# Designing a minibinder against a UspA domain-containing protein

Our target is a UspA domain-containing protein from Methanomicrobiales.

Target sequence: MYKRILIGVDGSPESMKALRDAVRLAKLLNATLDLLFVIPPRIYAQCAEQDIVVHEKNGSATHTSLLQMEENELFDSIRAVTKEEGYEVAIHTRVGDAVEGLIEFSQSHGNDLIVVGSSGKGMAGRLILGSVSTGVVHQSQVTVLVVKPE

Starting minibinder: QERYSEGERWTLLFFFKYLLRNAFGDEDRQRKILKRLFRVIAEEFEIDSERLTDEFARRLKKAKTKEEYLEAVDEVMEEADEIWEEEEEKLRQ

Folding the sequences together gives this model.
């Protein structure tokens, strides 16, 4: 069955629900769970001048804070979900395209299931897939689980 | 001409919320962060970014404790998301 699950998170309520479902699934399957938070380059550029990069723990100012985001309080909401479920998750960040990042990560880490959230803009109970979930479904070589809102 | 995708919008709001959460007691930094956020939205839509920056900054300044401040950050970021969604909805019509 699935042994190495990858969950993609972008901070949306839909991705946080997907995270919770992925943690519960990993526990049931006794699988490992990797979390990838992909930061689009143009979003990174918008934030770089606003001190997210200047909170460095060493002499390099430009990229060290992103490499250390896994320990950063920015992900406290994610850690709250995983702590509530009693499961430790390896948190990874990458700057790049979200679909490409998830696909490349899964290939390099041997994930055999990719979990993503849907769009949060469904109407009348209809599921509306966002660009990330649609792209991952189309491009993935492994099973993709799209978590519905609610 | 490239609009931010839904995921990019959520990611950006997530980071600006983080930046604001760490700016308690620093009015100048709060204002700089809000100004950048509304300039990002103003790249795609006609909004009064200066007025919104001033309004949101005043709301954050009223908080006297860190707990009150964090609640205010949550409220202003939710309102920013609503403003962005409202402008997106206008384009779909």
């Amino acid at each position: 069955m699935y042994k190495r699950i990858l969950i993609g998170v972008d901070g949306s309520p839909e991705s946080m629900k997907a995270l919770r479902d992925a943690v519960r699934l990993a526990k049931l399957l006794n699988a490992t769970l990797d979390l990838l938070f992909v930061i689009p380059p143009r979003i990174y550029a918008q934030c770089a001048e606003q001190d997210i990069v200047v909170h460095e723990k060493n002499g390099s100012a430009t990229h060290t804070s992103l490499l250390q985001m896994e320990e950063n309080e920015l992900f406290d909401s994610i850690r709250a979900v995983t702590k509530e479920e009693g499961y430790e998750v390896a948190i990874h960040t990458r700057v790049g395209d979200a679909v490409e990042g998830l696909i490349e990560f899964s290939q390099s880490h041997g994930n055999d299931l990719i979990v993503v959230g849907s769009s949060g803009k469904g109407m009348a109970g209809r599921l509306i897939l966002g660009s990330v979930s649609t792209g991952v479904v189309h491009q993935s070589q492994v099973t993709v689980l799209v978590v519905k809102p609610e | 001409q490239e609009r931010y995708s839904e995921g990019e919008r959520w990611t950006l709001l997530f980071f600006f919320k983080y930046l604001l959460r760490n700016a308690f007691g620093d009015e100048d930094r709060q204002r700089k962060i809000l100004k950048r956020l509304f300039r990002v939205i103003a790249e795609e839509f006609e909004i009064d970014s200066e007025r919104l920056t001033d309004e949101f900054a005043r709301r954050l300044k009223k908080a006297k404790t860190k707990e009150e401040y964090l609640e205010a950050v949550d409220e202003v970021m939710e309102e920013a998301d609503e403003i962005w969604e409202e402008e997106e909805e206008k384009l779909r019509q």

Every structure and every effect on binding that follows comes from modeling, and none has been tested by experiment.

## Around the target's Arg42 and Gln46

We begin with three changes to the binder: p.Glu8Gln, p.Arg36Gln and p.Glu43Trp. Predicted affinity falls, so the starting design remains our baseline. In that design, binder Glu8 forms a salt bridge with target Arg42, binder Arg36 hydrogen-bonds to target Gln46, and binder Glu43 only grazes that same glutamine. The variant has no reliable docked structure. Losing the two charges may matter, but we cannot separate that from adding a bulky tryptophan.

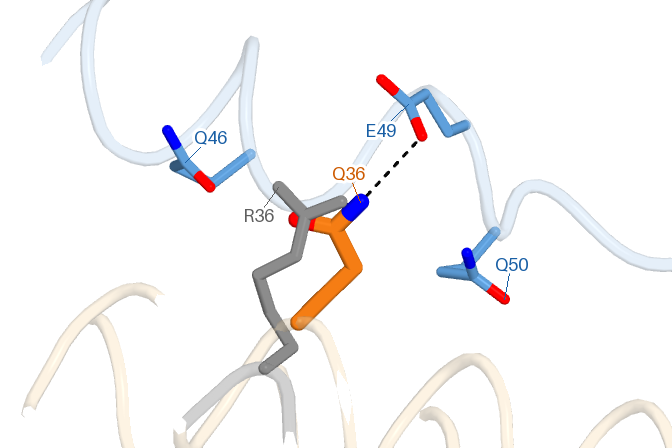
The p.Arg36Gln change near target Gln46, Glu49 and Gln50, with the old side chain gray, the new one orange and target residues blue. Throughout, dashed lines are the polar contacts of just the one model drawn; the text follows the consensus of the predictions, so the two can differ.

Next come p.Thr11Lys and p.Leu12Tyr, and predicted affinity falls sharply. Binder Thr11 normally hydrogen-bonds to the backbone of target Asp10 and rests against target Phe37 and Ile43, while binder Leu12 covers target Ile43 and Gln46. The model cannot place this variant with confidence. A long, charged lysine and a large aromatic ring plausibly crowd a site that suits compact side chains.

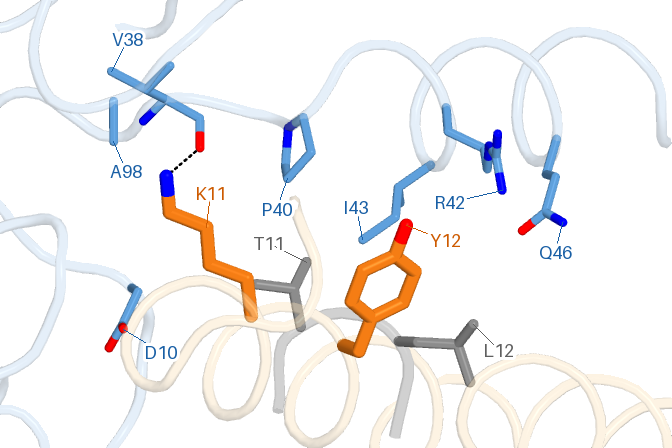
The changes p.Thr11Lys and p.Leu12Tyr beside target Asp10, Ile43 and Gln46.

With p.Ile33Phe alone, predicted affinity holds about level. The phenylalanine lies against target Gln50, which the isoleucine only brushed, and binder Thr11 and Lys32 also pick up packing. Extra contact evidently need not bring a benefit, and we keep the baseline.

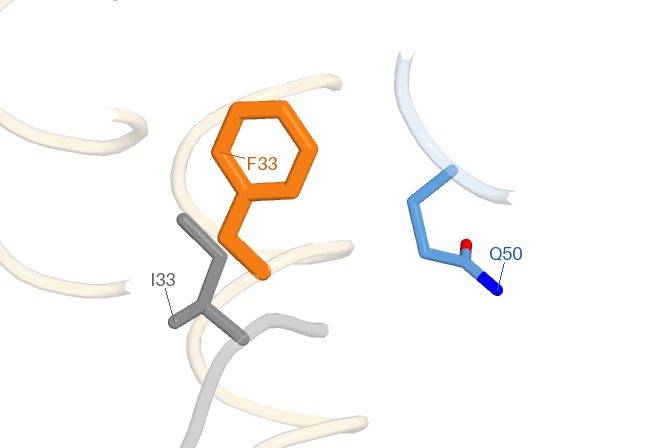
The p.Ile33Phe change next to target Gln50.

Now take p.Glu6Lys, p.Glu8Lys and p.Glu43Lys. Predicted affinity falls steeply, and no dependable binding arrangement emerges. Binder Glu6 had a hydrogen bond to target Ser119, and binder Glu8 was paired with target Arg42. A lysine at position 8 would turn that attraction into repulsion, which is a reasonable suspect, although three charges reverse at once.

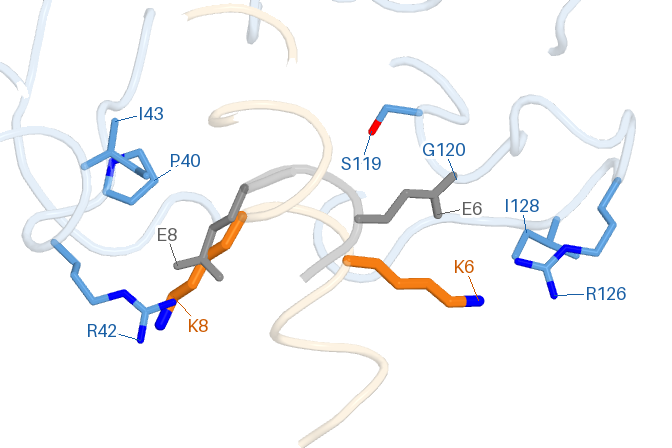
The changes p.Glu8Lys and p.Glu6Lys with target Pro40, Arg42, Ile43 and Ser119.

## Along the binder's first helix

Pairing p.Tyr18Gln with p.Lys32Arg makes predicted affinity rise. Binder Tyr18 lay against target Glu73 and Leu74; the glutamine keeps only the leucine contact. Binder Arg32 just reaches target Ile52, Val53 and Val54, where the lysine had no stable partner. Elsewhere, binder Leu19 gains packing with target Leu66 and Met69, while binder Glu85 loses its salt bridge to target Lys121. Perhaps the slimmer residue at 18 lets the helix settle differently, but neither change is isolated. Both enter the baseline.

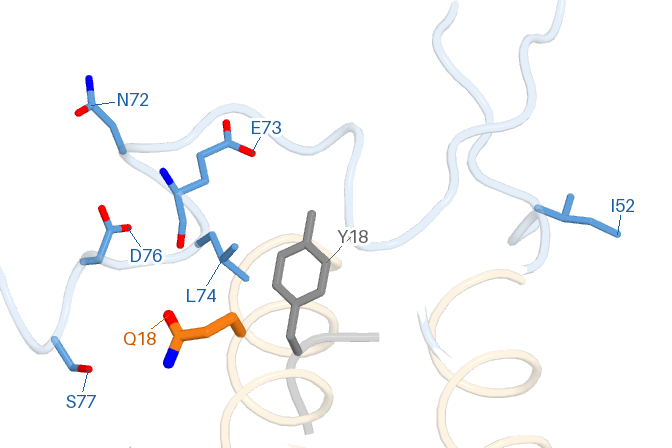
The p.Tyr18Gln change near target Asn72, Glu73 and Leu74.

Under p.Tyr4Phe, p.Glu6Lys and p.Leu19Met, predicted affinity falls. Binder Phe4 still covers target Arg42 and Ile43, but lacks the hydroxyl needed for the tyrosine's hydrogen bond to target Gln46. Binder Lys6 finds no lasting partner, and binder Met19 trades target Met69 for Cys47. The whole binder shifts, gaining a salt bridge from its Lys17 to target Glu73 but losing packing at its Trp10 and Thr11. Those losses may outweigh the gains.

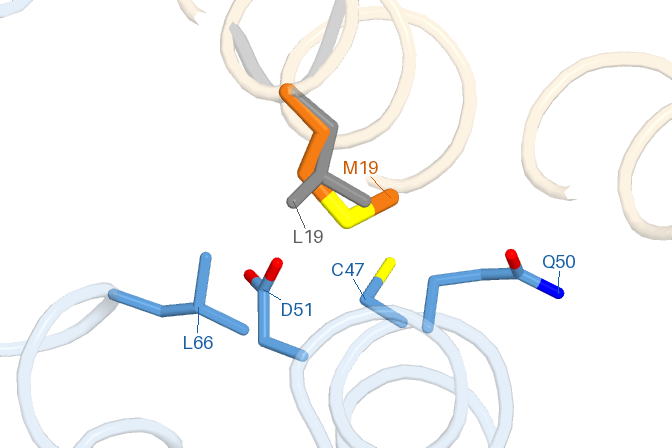
The p.Leu19Met change beside target Cys47 and Leu66, with the old binder laid onto the new pose.

The combination p.Glu8Leu, p.Phe14Asp and p.Phe15Tyr brings a large fall in predicted affinity, with no credible pose to inspect. In the baseline, binder Glu8 rests on target Pro40 and Ile43, and the two phenylalanines cover a hydrophobic patch including target Phe37, Ile39, Leu66 and Phe75. Burying a carboxylate or hydroxyl without a partner costs energy, so the polar groups are probably unwelcome here.

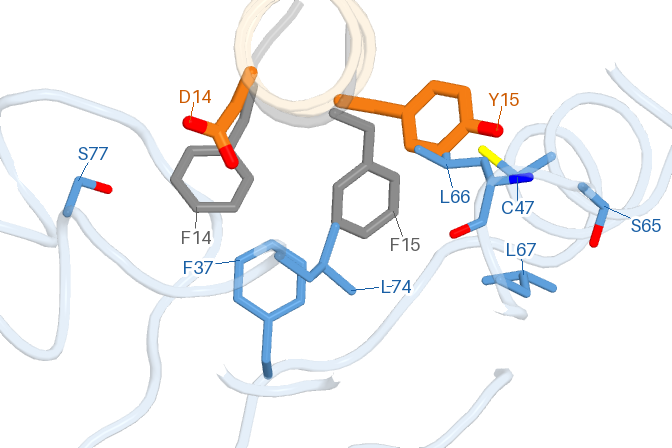
The changes p.Phe15Tyr and p.Phe14Asp near target Phe37, Cys47, Leu66 and Leu74, with the variant laid onto the earlier design's pose.

Predicted affinity rises with p.Glu6Arg, p.Trp10Tyr and p.Phe15Leu. Binder Arg6 makes a salt bridge to target Glu14, whereas the glutamate only skimmed target Gly120 and Lys121. Binder Tyr10 keeps the tryptophan's contacts with target Ser12 and Pro13 and adds Gly11. Binder Leu15 touches less than the phenylalanine did, but retains target Phe37, Ile39 and Cys47. The pose moves, and the backbones of binder Thr11 and target Asp10 now share a hydrogen bond. Smaller side chains may allow a closer fit. All three changes carry forward.

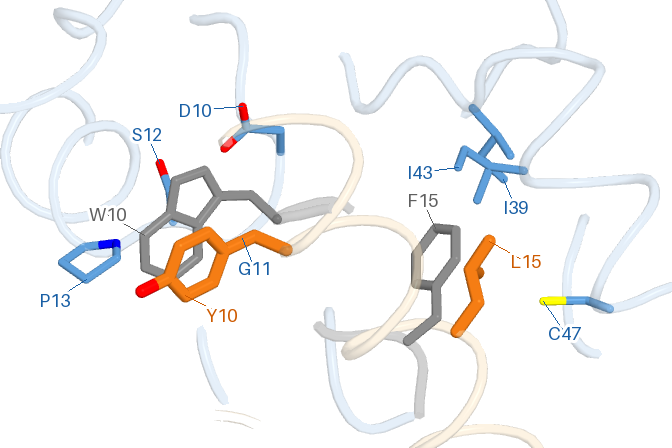
The changes p.Phe15Leu and p.Trp10Tyr with target Gly11, Ser12, Pro13, Ile39 and Cys47.

## The edges of the interface

For p.Leu19Ser with p.Arg29Val, predicted affinity falls. Binder Leu19 sat against target Cys47, while the serine meets target Ile52 instead. Binder Val29 loses the arginine's faint contact with target Asp51. Serine offers little hydrophobic surface and is a poorer helix former than leucine, either of which could contribute.

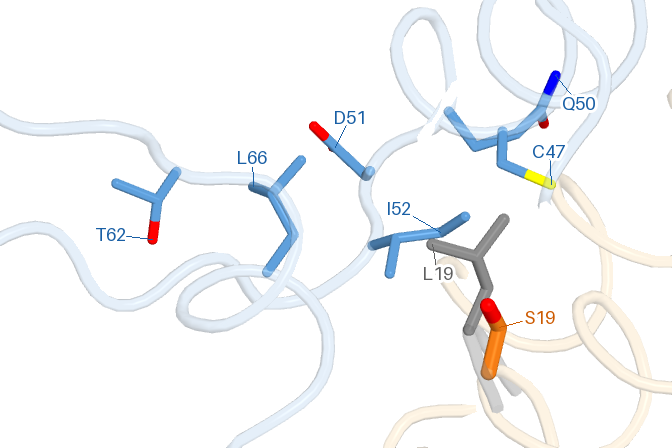
The p.Leu19Ser change among target Cys47, Ile52 and Leu66.

The changes p.Ser5Ala and p.Lys17Arg look mild, yet predicted affinity falls. Binder position 5 only grazes target Arg42 before and after, and neither residue at binder position 17 holds a persistent contact. The contacts do not explain this result.

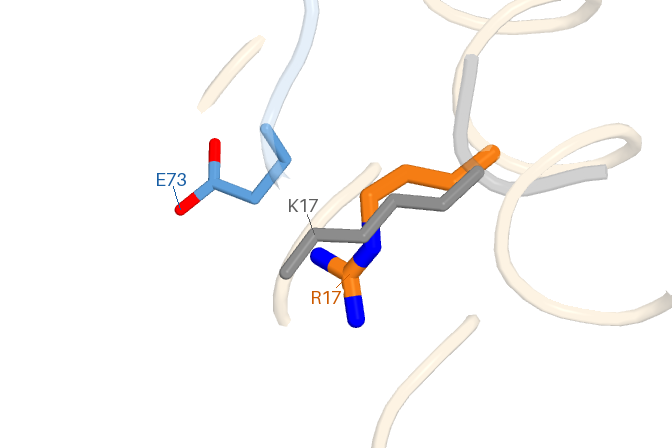
The p.Lys17Arg change near target Glu73.

With p.Gln1His, p.Asn22Lys and p.Arg39Leu, predicted affinity is essentially unchanged. None of the three original residues had a stable partner. Binder Lys22 now hydrogen-bonds to the backbone of target Glu73 and lies along that residue and Leu74. Binder His1 brushes target Arg42, and binder Leu39 stays out of contact. The added interactions bring no net gain, so the baseline stands.

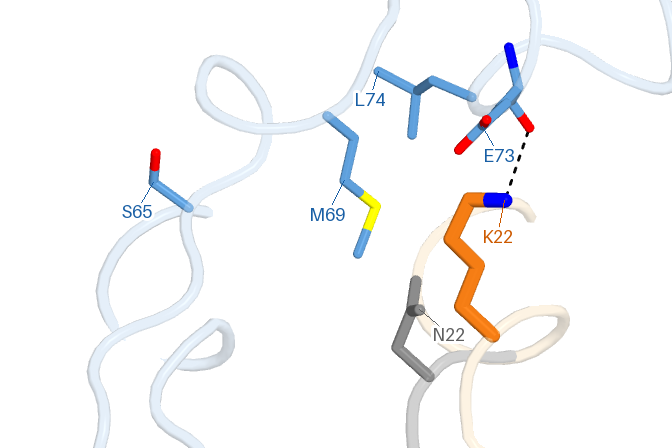
The p.Asn22Lys change beside target Glu73 and Leu74.

## The hydrophobic patch and its surroundings

Combine p.Leu15Phe, p.Gln18Thr and p.Arg36Asn, and predicted affinity falls a long way. The restored binder Phe15 adds contacts with target Ile43 and Met69, and binder Thr18 rests on target Asn72. But binder Asn36 gives up the arginine's hydrogen bond to target Gln46 and its salt bridge to target Glu49, apparently being too short and lacking the charge. The backbone-to-backbone bond between binder Thr11 and target Asp10 also disappears. More hydrophobic contact does not seem to repay these losses.

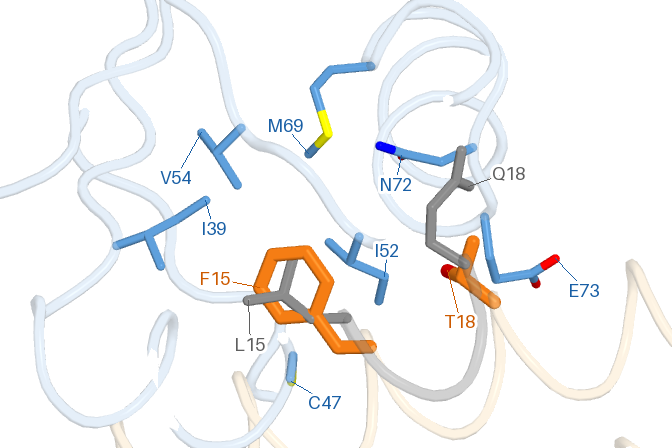
The changes p.Leu15Phe and p.Gln18Thr near target Ile39, Cys47, Met69 and Asn72.

Predicted affinity also falls heavily with p.Tyr4Trp, p.Phe14Val and p.Gln18Arg. Binder Trp4 packs against target Gln46 without the tyrosine's hydrogen bond, and binder Val14 leaves target Phe37 for Phe75. Binder Arg18 reaches widely, across target Leu66, Leu67, Leu74 and Phe75. However, the binder shifts, and its Glu2 and Arg3 lose their backbone hydrogen bonds to target Arg42. The new contacts appear to come at the expense of the N-terminal grip.

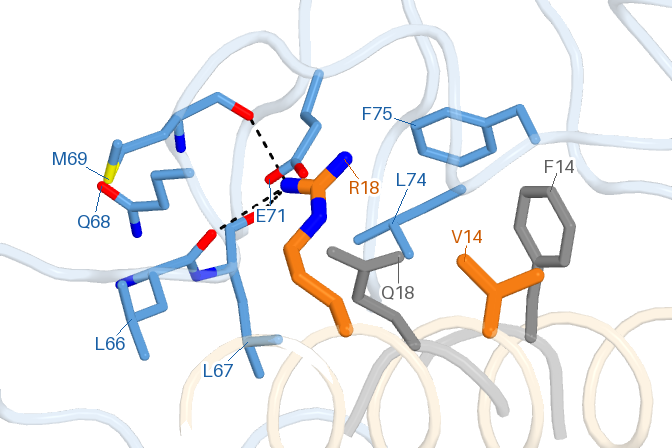
The changes p.Gln18Arg and p.Phe14Val with target Leu66, Leu67, Leu74 and Phe75.

Our next variant carries p.Tyr10His, p.Leu15Arg and p.Arg36Met. Predicted affinity falls markedly, and the model settles on no trustworthy complex. Binder Arg15 would bring a charge to the site where leucine met target Phe37, Ile39 and Cys47. Methionine at 36 cannot pair with target Glu49, and histidine at 10 offers a smaller ring to target Pro13. Any of these could contribute.

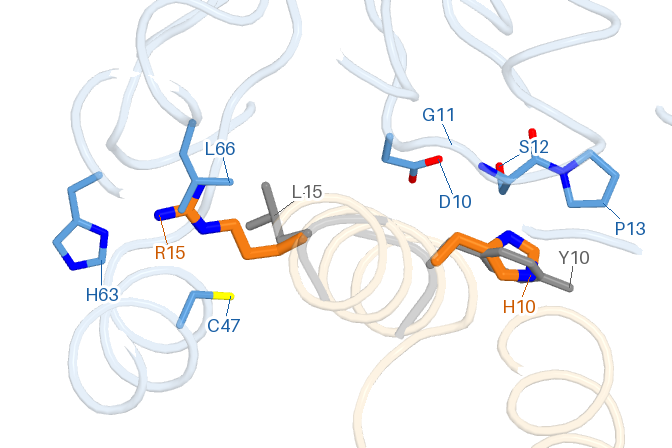
The changes p.Leu15Arg and p.Tyr10His near target Gly11, Pro13, Cys47 and Leu66, with the variant laid onto the earlier design's pose.

When we apply p.Arg6Ile and p.Lys17Leu, predicted affinity falls. Binder Ile6 cannot replace the salt bridge to target Glu14, and binder Tyr10 loses contact with target Gly11. Position 17 has no regular partner either way. The missing salt bridge is a natural explanation, though the earlier variant that changed Lys17 also fell.

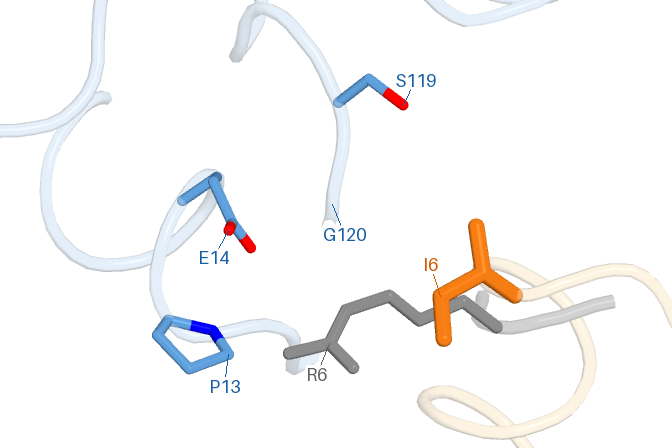
The p.Arg6Ile change near target Glu14 and Ser119.

With p.Phe14Tyr, p.Arg36Tyr and p.Asp74Asn, we again see predicted affinity fall. Binder Tyr14 keeps target Phe37 and adds packing and a hydrogen bond to the backbone of target Leu74. Binder Tyr36 bonds to the backbone of target Gln46, but the salt bridge to target Glu49 is gone. Binder position 74 remains out of contact. The loss of Arg36 may be what links this result to several earlier ones.

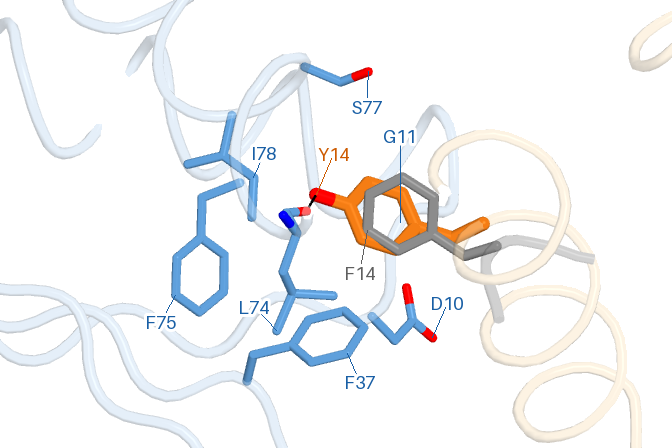
The p.Phe14Tyr change beside target Phe37 and Leu74.

Now consider p.Gln1His, p.Phe14Ile and p.Asn22Lys. Predicted affinity rises, and all three join the baseline. Binder Ile14 packs against target Gly11 and Leu74 in place of Phe37. Binder His1 and Lys22 only skim target Arg42 and Ser65, respectively, and binder Tyr4 loses its hydrogen bond to target Gln46. Because His1 and Lys22 appeared earlier without benefit, the isoleucine's fit is a plausible cause. That earlier variant also carried p.Arg39Leu, however, so the comparison is imperfect.

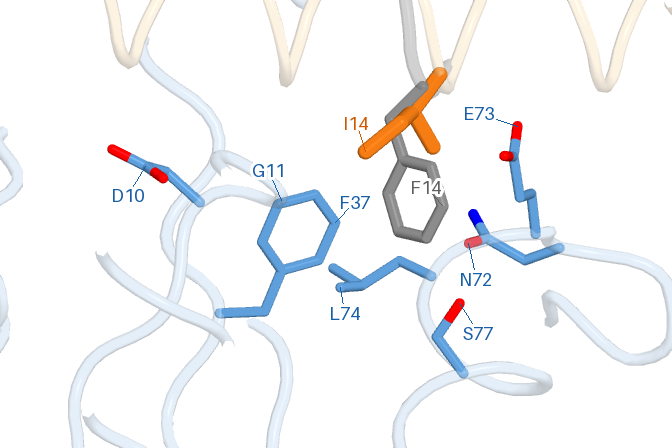
The p.Phe14Ile change among target Gly11, Phe37 and Leu74.

On its own, p.Asp81His makes predicted affinity rise, and we keep it. This position lies in the binder's fourth helix, and neither side chain holds a contact with the target. Removing a negative charge might act indirectly, but the contacts offer no explanation.

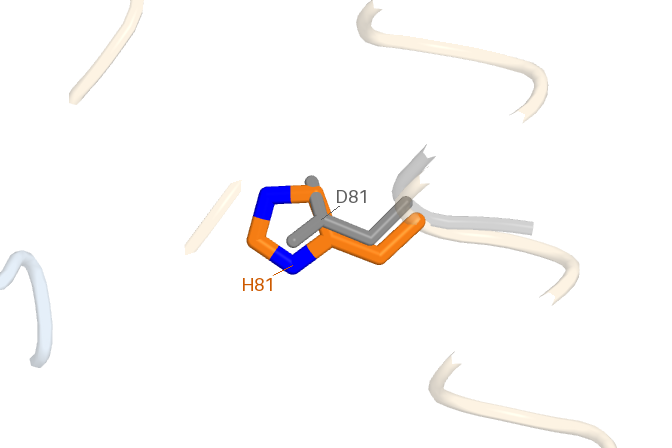
The p.Asp81His change, with no target residue close enough to be drawn.

## The whole interface

That variant is the best design of the series, with predicted affinity far above the start and a confidently modeled interface. It retains p.Gln1His, p.Glu6Arg, p.Trp10Tyr, p.Phe14Ile, p.Phe15Leu, p.Tyr18Gln, p.Asn22Lys, p.Lys32Arg and p.Asp81His.

Final minibinder: HERYSRGERYTLLILFKQLLRKAFGDEDRQRRILKRLFRVIAEEFEIDSERLTDEFARRLKKAKTKEEYLEAVDEVMEEAHEIWEEEEEKLRQ

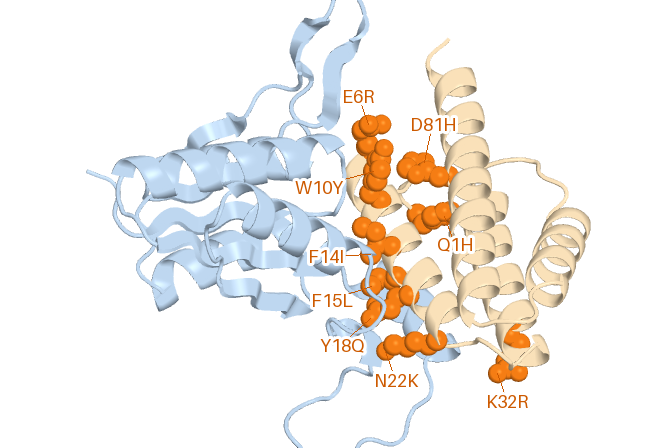
The final complex, with the target pale blue, the binder pale orange and side chains that differ from the start shown as orange spheres.

So what does this target want? Most changes came in groups, so we are reading patterns. At the center, the predictions favor medium-sized aliphatic side chains on the binder's first helix: Leu12 against target Ile43, Ile14 against target Gly11 and Leu74, and Leu15 and Leu19 against target Cys47 and Leu66. Beside them, a compact Thr11 bonds to the backbone of target Asp10, and the ring of Tyr10 covers target Gly11 through Pro13.

Around that center, the predictions favor matched charges: binder Arg6 with target Glu14, binder Glu8 with target Arg42, and binder Arg36 with target Glu49 and Gln46. The binder's N-terminal backbone and Tyr4 also hold target Arg42. At the other end of the first helix, polar side chains suit the final model, where binder Gln18 hydrogen-bonds to target Gln68, Glu70 and Asn72, and binder Lys17 and Arg21 pair with target Glu73 and Asp76.

The predictions argue against charged residues at binder positions 11, 14 and 15, against giving up Glu8 or Arg36, and against adding contacts that cost the backbone hydrogen bonds to target Asp10 and Arg42.